Client: The target is the bacterial cell division protein ZapA: MRSTESGVQISILGKEYSVACPDEKRDELLAAASFLDQNMREIQQSGAVLGTERVAVMAALNIAHDLLSLRENTGLTLEMETRIKALRRNLEEALDGQAEMEL

The starting binder is a nanobody, numbered sequentially: QVQLVESGGGLVQAGGSLRLSCAASGSIYYILSMGWYRQAPGKQRELVAAIIGSLITEYADSVKGRFTISRDNAKNTVYLQMNSLKPGDTAVYYCNLRQRGGGDTEQYWGQGTQVTVSS

Folding the sequences together gives this model.
Amino acid sequence: MRSTESGVQISILGKEYSVACPDEKRDELLAAASFLDQNMREIQQSGAVLGTERVAVMAALNIAHDLLSLRENTGLTLEMETRIKALRRNLEEALDGQAEMEL
Amino acid sequence: QVQLVESGGGLVQAGGSLRLSCAASGSIYYILSMGWYRQAPGKQRELVAAIIGSLITEYADSVKGRFTISRDNAKNTVYLQMNSLKPGDTAVYYCNLRQRGGGDTEQYWGQGTQVTVSS
Repeated sequence: MRSTESGVQISILGKEYSVACPDEKRDELLAAASFLDQNMREIQQSGAVLGTERVAVMAALNIAHDLLSLRENTGLTLEMETRIKALRRNLEEALDGQAEMEL
Repeated sequence: QVQLVESGGGLVQAGGSLRLSCAASGSIYYILSMGWYRQAPGKQRELVAAIIGSLITEYADSVKGRFTISRDNAKNTVYLQMNSLKPGDTAVYYCNLRQRGGGDTEQYWGQGTQVTVSS
């Protein structure tokens, strides 16, 4: 069964946009729009970048850079989580029949 | 709540160099910008340099070419390399951090570090 979709109004630098969005994703879309708007406003307020199009490109580059940096760190975090889960599993096997312990 | 701790200030001869550091700690969610402001006695606090996000820098005209701002995102730390210092650079230097809060931008200031440039 498909999710119901509706147009969600978002505001970026005071301009409104209508974006089609499944109802269950509405809060995530609004949060993403607010996040983008704050990044663009910070760049615009600096005066270092002139013109709305250039502000949008620089905001996108900043966000993309952060995303790629996060993926590197998340990879390390996921490996640590995997190792912790493996250690927990080994402990549970060594303790033979004890209730599962959460670490 | 975010705490900003500046270091690296001091007394230096004109033409010398100093490197300021500012480490941010506490409830850090998403840093929008970090930067340095300065205030000399009897004057208003003024922007020296800022880094917006990870890629955009802004400098006061009076420091362009002499000062360089950089940021270590992993440490939530911003640096100000100050070269070719002049007596007119003498001031208290304050670290500033602006971040995304629950719906509003949050702003924090450090306690300041003194920079004195003697002639």

Structures and outcomes here all come from computer prediction, with nothing measured in a lab.

The first trial changes binder Ser33 to Met. This CDR1 serine hydrogen-bonds to target Glu42. What is the expected affinity change?

Consultant: A decrease, and the variant cannot be placed reliably on the target. Methionine is bulkier and has no hydroxyl to offer the carboxylate, and either difference could be responsible. The starting design remains the parent.

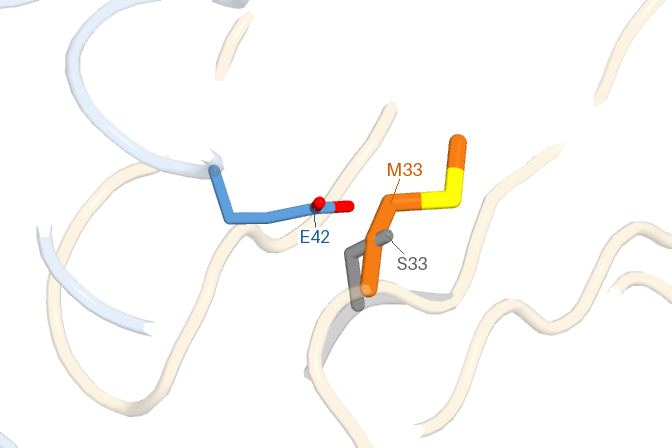
Binder Ser33 to Met, overlaid on the parent's pose by target Glu42, with the old side chain gray, the new one orange and target residues blue. In every panel, a dashed line is a polar contact in that particular model; some don't hold up in repeat predictions, and the text doesn't count them.

Client: Binder Leu32 rests against target Gln38, Asn39 and Glu42. Does Leu32 to Gly hurt predicted binding?

Consultant: Yes, it hurts, leaving no dependable bound arrangement. Glycine probably uncovers that stretch of helix and loosens CDR1. The parent keeps leucine.

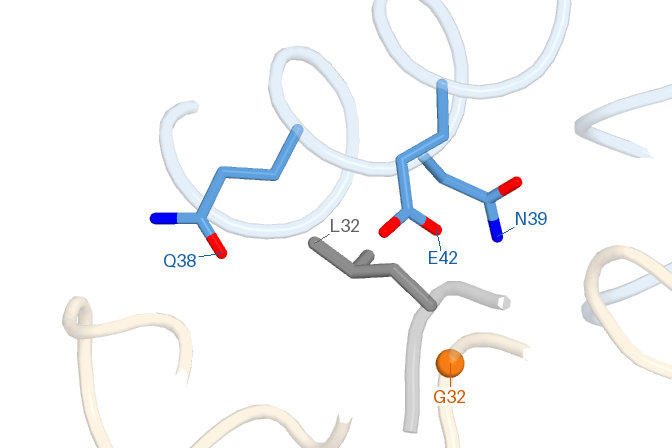
Binder Leu32 to Gly, with target Gln38, Asn39 and Glu42.

Client: In CDR3, binder Arg98 forms a salt bridge with target Glu42. Can you tell me whether Arg98 to Ser damages the interface?

Consultant: Yes, predicted binding suffers badly, and the binder's position becomes uncertain. Serine has neither arginine's reach nor its charge, so Glu42 presumably loses an important partner. Arginine stays.

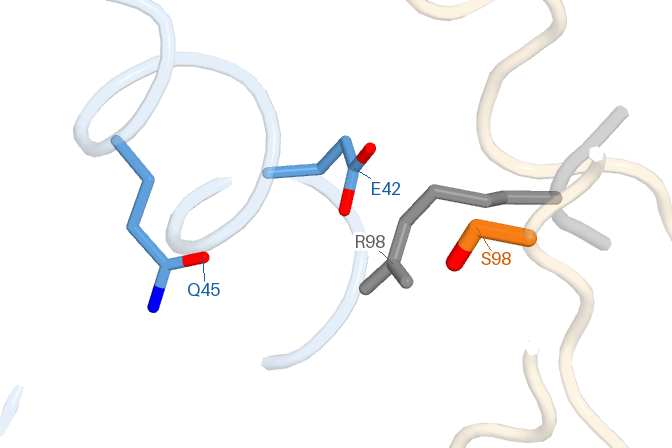
Binder Arg98 to Ser, with target Glu42 and Gln45.

Client: Binder Tyr30 lies against target Phe35 and hydrogen-bonds to Asn39 and Asp66. Is the predicted effect of Tyr30 to Phe enhancing, neutral or detrimental?

Consultant: Strongly detrimental, with no trustworthy placement on the target. Only the hydroxyl is removed, which suggests that its hydrogen bonding anchors CDR1 in a way the ring alone cannot. The replacement is dropped.

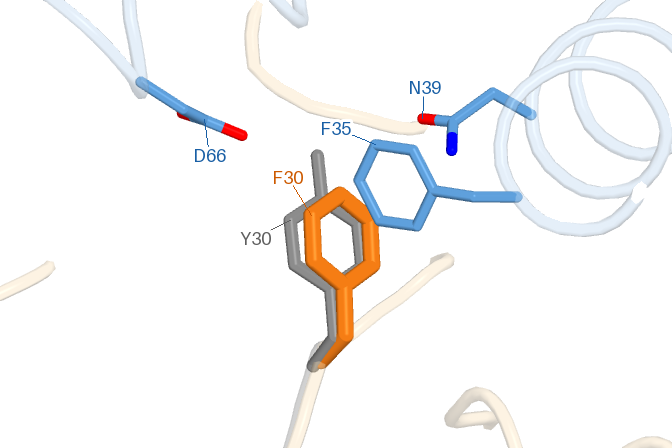
Binder Tyr30 to Phe, overlaid on the parent's pose by target Phe35, Asn39 and Asp66.

Client: Consider binder Thr105 to Gln, where threonine hydrogen-bonds to target Gln38. Does it raise, lower or preserve predicted binding?

Consultant: It lowers it, and the modelled complex becomes unreliable. Glutamine can also hydrogen-bond, but its longer, more flexible side chain may put the polar group in the wrong place. Threonine remains.

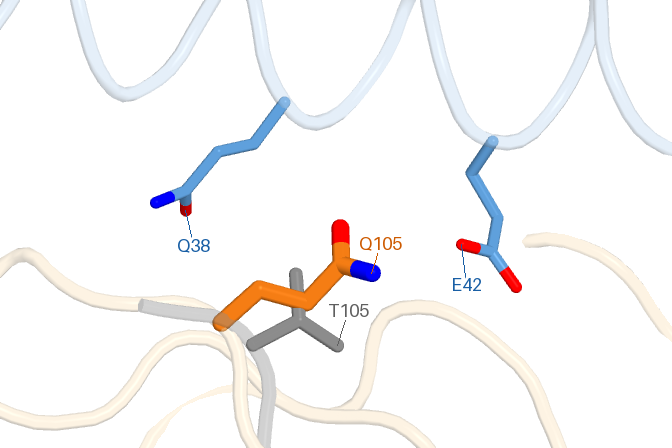
Binder Thr105 to Gln, with target Gln38 and Glu42.

Client: In CDR2, binder Ser54 hydrogen-bonds to target His65 and Asp66. What affinity change is expected from Ser54 to Phe?

Consultant: An increase. Phe54 gives up those bonds but lies against His65 and Asn62, and its backbone bonds to Asn62. Binder Leu55 loses its own backbone bond there and trades target Leu61 for Met58. The broad ring probably covers this helix well enough to outweigh the lost polar contacts. This variant becomes the parent.

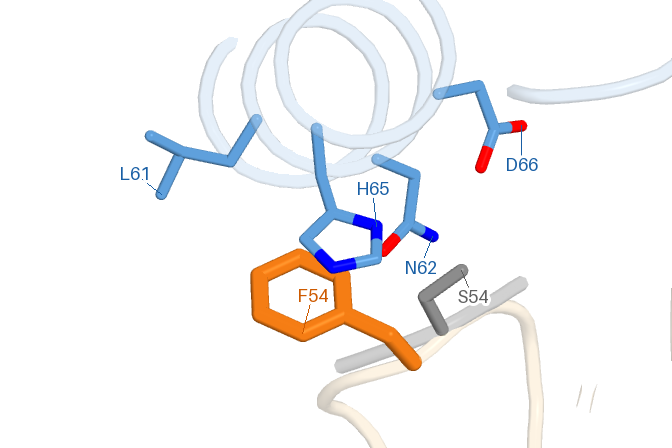
Binder Ser54 to Phe, with target Leu61, Asn62, His65 and Asp66.

Client: The next trial combines binder Leu32 to Pro with Phe54 to Ile. Leu32 now touches target Asn39 and Glu42, and Phe54 meets Asn62 and His65. Does the pair hurt predicted binding?

Consultant: Yes, severely, and no credible bound position emerges. Proline may distort CDR1, while isoleucine lacks the flat ring that meets His65. Their shares cannot be separated, and neither is kept.

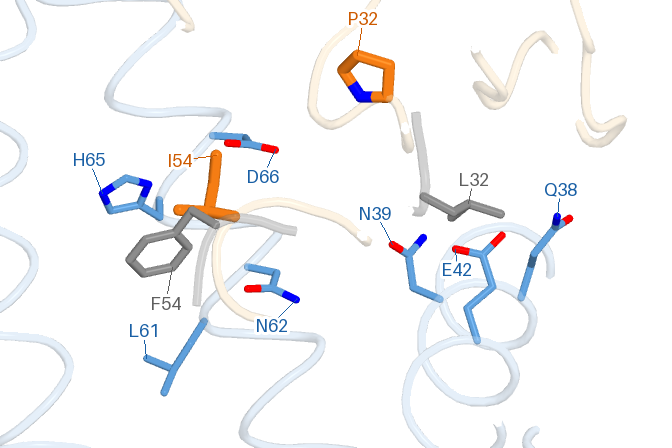
Binder Leu32 to Pro and Phe54 to Ile, with target Gln38, Asn39, Glu42, Asn62 and His65.

Client: Binder Glu58 touches target Ser46. Would Glu58 to Lys damage the interface?

Consultant: No, it is predicted to benefit binding. Lys58 reaches Ala48 in a target loop, and binder Ile52 regains a contact with Ser46. A positive charge may suit this generally acidic target, though no new salt bridge appears to support that idea. Lysine joins the parent.

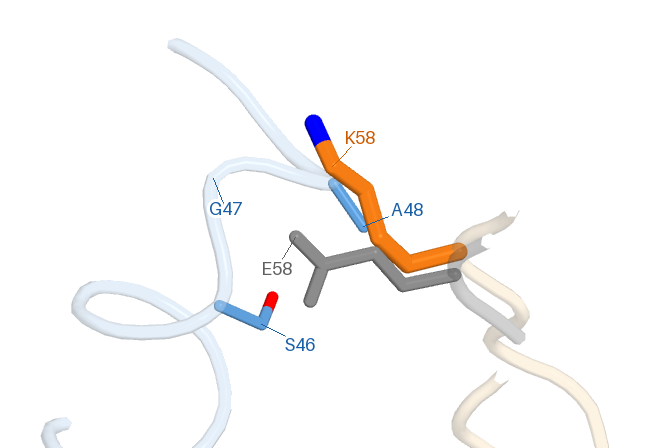
Binder Glu58 to Lys, with target Ser46, Gly47 and Ala48.

Client: Binder Tyr30 now touches target Phe35 and bonds to Asp66, while binder Ile56 sits among target Ile43, Val49 and Met58. How would you classify the predicted effect of Tyr30 to Ala with Ile56 to Val?

Consultant: Strongly detrimental. Ala30 has no lasting contact with the target, whereas Val56 keeps isoleucine's partners. That points toward the missing tyrosine, although this trial cannot clear valine. The parent is unchanged.

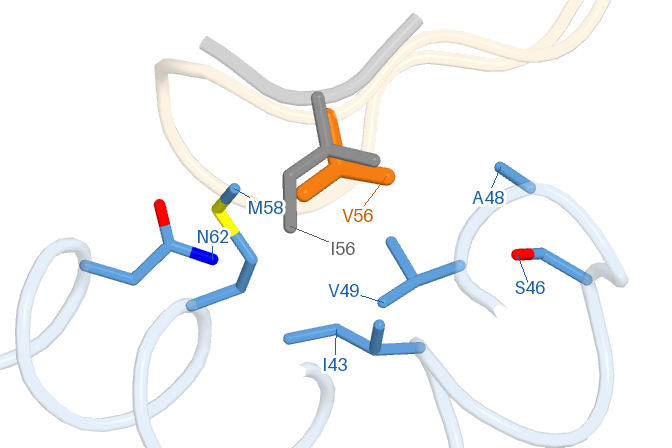
Binder Ile56 to Val, with target Ile43, Val49 and Met58.

Client: Consider binder Tyr30 to Leu alone, again replacing the contacts with target Phe35 and Asp66. Does predicted binding rise, fall or hold?

Consultant: It falls. Leu30 still meets Phe35 but loses Asp66. Binder Ile52 also loses its backbone bond to target Asn62, and Lys58 leaves Ala48. As with phenylalanine, hydrophobic bulk without the hydroxyl seems insufficient, so tyrosine stays.

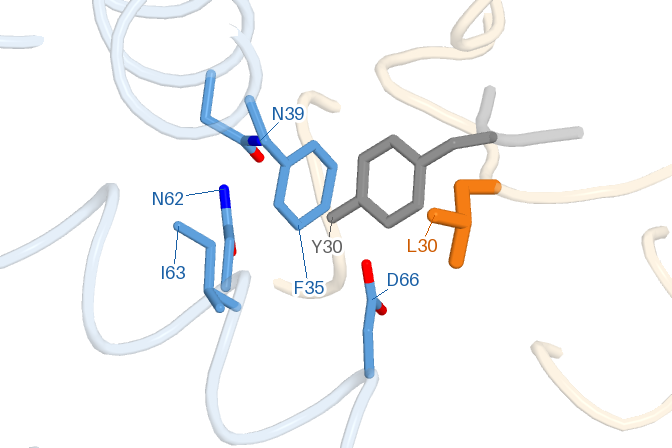
Binder Tyr30 to Leu, with target Phe35, Asn39, Asn62 and Asp66.

Client: Binder Gly103 only grazes target Gln38. What is the expected affinity change for Gly103 to Asp?

Consultant: None to speak of. Asp103 hydrogen-bonds to target Ser34, and the backbones of Asp103 and binder Gly102 bond to Gln38. Such bonds may merely replace bonds to water, for little net gain. The replacement is not carried forward.

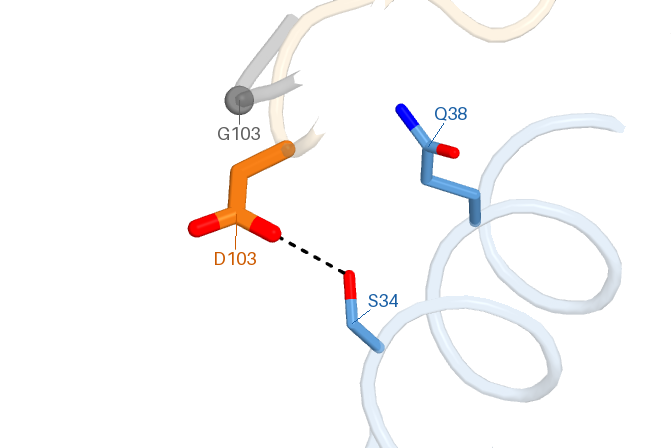
Binder Gly103 to Asp, with target Ser34 and Gln38.

Client: Binder Arg100 lies along target Ser34, Phe35 and Gln38, hydrogen-bonding to the last, and Gly103 still just brushes Gln38. Does Arg100 to Tyr with Gly103 to Glu hurt predicted binding?

Consultant: No, it helps. Tyr100 covers the same residues without that hydrogen bond, and Glu103 only skims Ser34 and Gln38. Binder Gly102 gains backbone bonds to both, while Ile52 loses target Ser46 and Ile56 loses Val49. An aromatic ring beside Phe35 and a better-seated CDR3 could each contribute, but neither replacement is isolated. Both enter the parent.

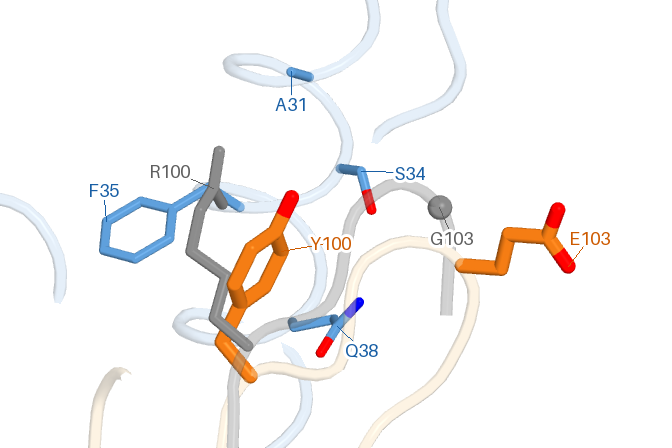
Binder Arg100 to Tyr and Gly103 to Glu, with target Ala31, Ser34, Phe35 and Gln38.

Client: With binder Tyr100 spanning target Ser34, Phe35 and Gln38, would Tyr100 to Pro damage the interface?

Consultant: Yes, predicted binding suffers. Pro100 retains only Phe35, and binder Lys58 loses target Ala48. Proline is probably too short to cover the surface that arginine and tyrosine both reach, and it may constrain the loop. The parent keeps tyrosine.

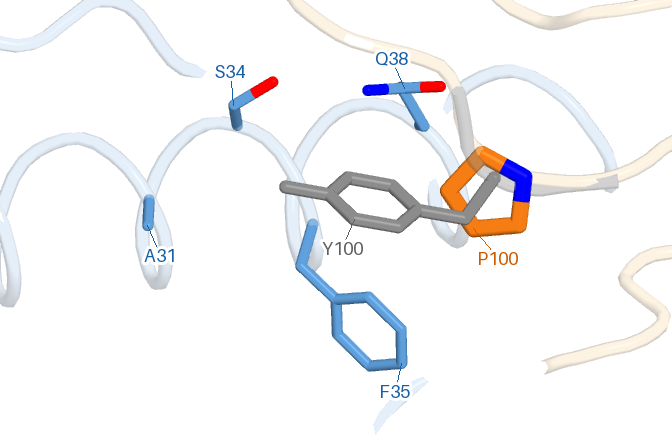
Binder Tyr100 to Pro, with target Ser34, Phe35 and Gln38.

Client: Binder Ile52 touches target Glu42, and its backbone bonds to Asn62. Is Ile52 to Leu predicted to be enhancing, neutral or detrimental?

Consultant: Neutral. Leu52 keeps both interactions and adds Ile43 and Ser46. Binder Ile56 regains target Val49, while Tyr100 loses Ser34. Either similarly sized hydrophobic side chain seems to fit, and the parent retains isoleucine.

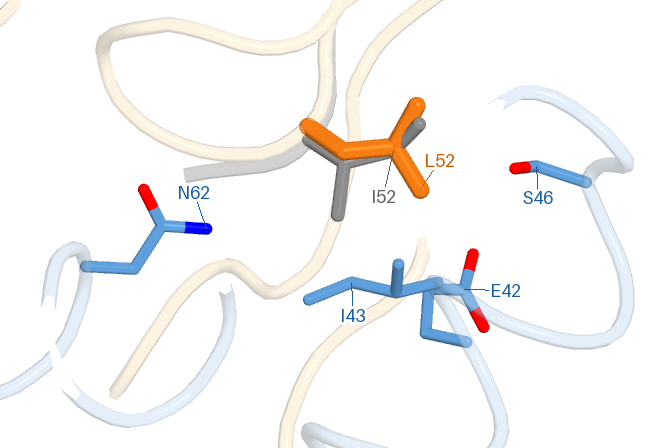
Binder Ile52 to Leu, with target Glu42, Ile43, Ser46 and Asn62.

Client: Consider binder Gly53 to Val, where glycine makes only glancing contact with target Asn62. Does it raise, lower or preserve predicted binding?

Consultant: It lowers it sharply. Val53 presses against Asn62, and binder Ile52 loses its backbone bond to that residue. Glycine probably allows a close approach or a loop shape that valine obstructs, so it stays.

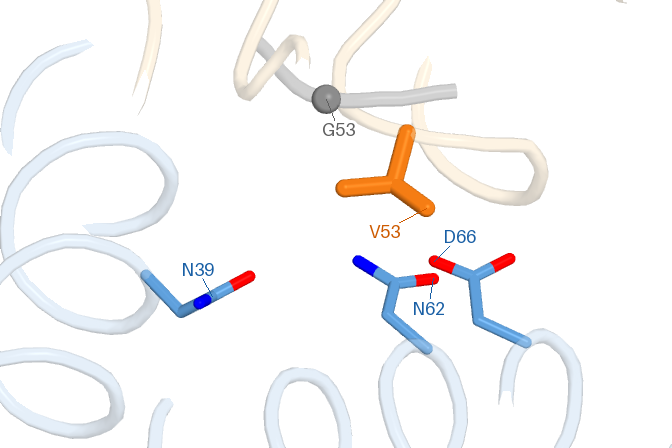
Binder Gly53 to Val, with target Asn39, Asn62 and Asp66.

Client: Binder Tyr30 still meets target Phe35 and Asp66, and Ile56 rests on Ile43 and Met58. What affinity change is expected from Tyr30 to Asn with Ile56 to Ser?

Consultant: A large decrease. Asn30 keeps Phe35 but loses Asp66, and Ser56 only grazes Ala48, Val49 and Met58. Binder Ile52's backbone bond to target Asn62 and Lys58's contact with Ala48 also disappear. Asparagine is probably too short, and serine too small and polar for a hydrophobic patch, but the loss cannot be apportioned. Neither is kept.

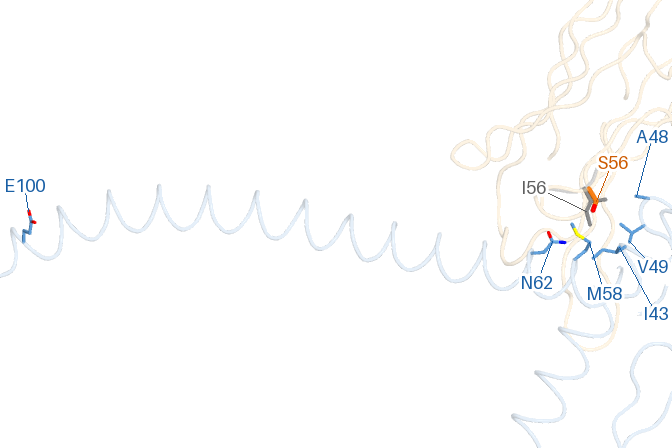
Binder Ile56 to Ser, with target Ile43, Ala48, Val49 and Met58.

Client: Which design is best overall?

Consultant: The one carrying Ser54 to Phe, Glu58 to Lys, Arg100 to Tyr and Gly103 to Glu. Its predicted binding is far better than the starting design's, though confidence in the modelled interface is only moderate.

Its sequence is: QVQLVESGGGLVQAGGSLRLSCAASGSIYYILSMGWYRQAPGKQRELVAAIIGFLITKYADSVKGRFTISRDNAKNTVYLQMNSLKPGDTAVYYCNLRQYGGEDTEQYWGQGTQVTVSS

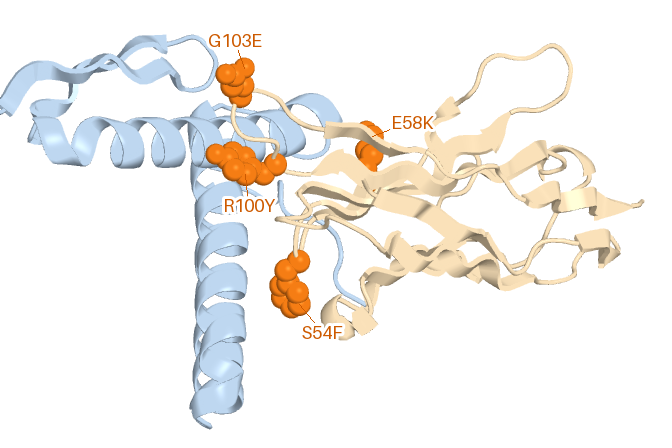
The final complex, with the target pale blue, the binder pale orange and side chains that differ from the start as orange spheres.

Client: What does this target want from a binder?

Consultant: The predictions favor preserving a set of polar anchors. Binder Tyr30 spans target Phe35 and Asp66, apparently needing its hydroxyl. Target Glu42 pairs with the positive Arg98 and the small, polar Ser33, with binder Leu32 supplying hydrophobic cover alongside. Binder Thr105 offers a short hydrogen-bonding side chain to target Gln38.

In CDR2, they favor an aromatic ring at binder position 54 against target His65, glycine at 53 beside the backbone bonds to target Asn62, and lysine over glutamate at 58. Position 52 accepts isoleucine or leucine. Position 56 probably needs a hydrophobic side chain for target Ile43 and Met58, though it is only ever changed together with Tyr30. In CDR3, they favor a large side chain at 100 across target Ser34, Phe35 and Gln38, with Tyr100 plus Glu103 the best combination tried.

They argue against replacing Tyr30, removing Arg98's charge, stripping Leu32, enlarging Ser33, Gly53 or Thr105, and putting proline at 100. Extra contacts alone do not ensure better predicted binding, as Asp103 and Leu52 show.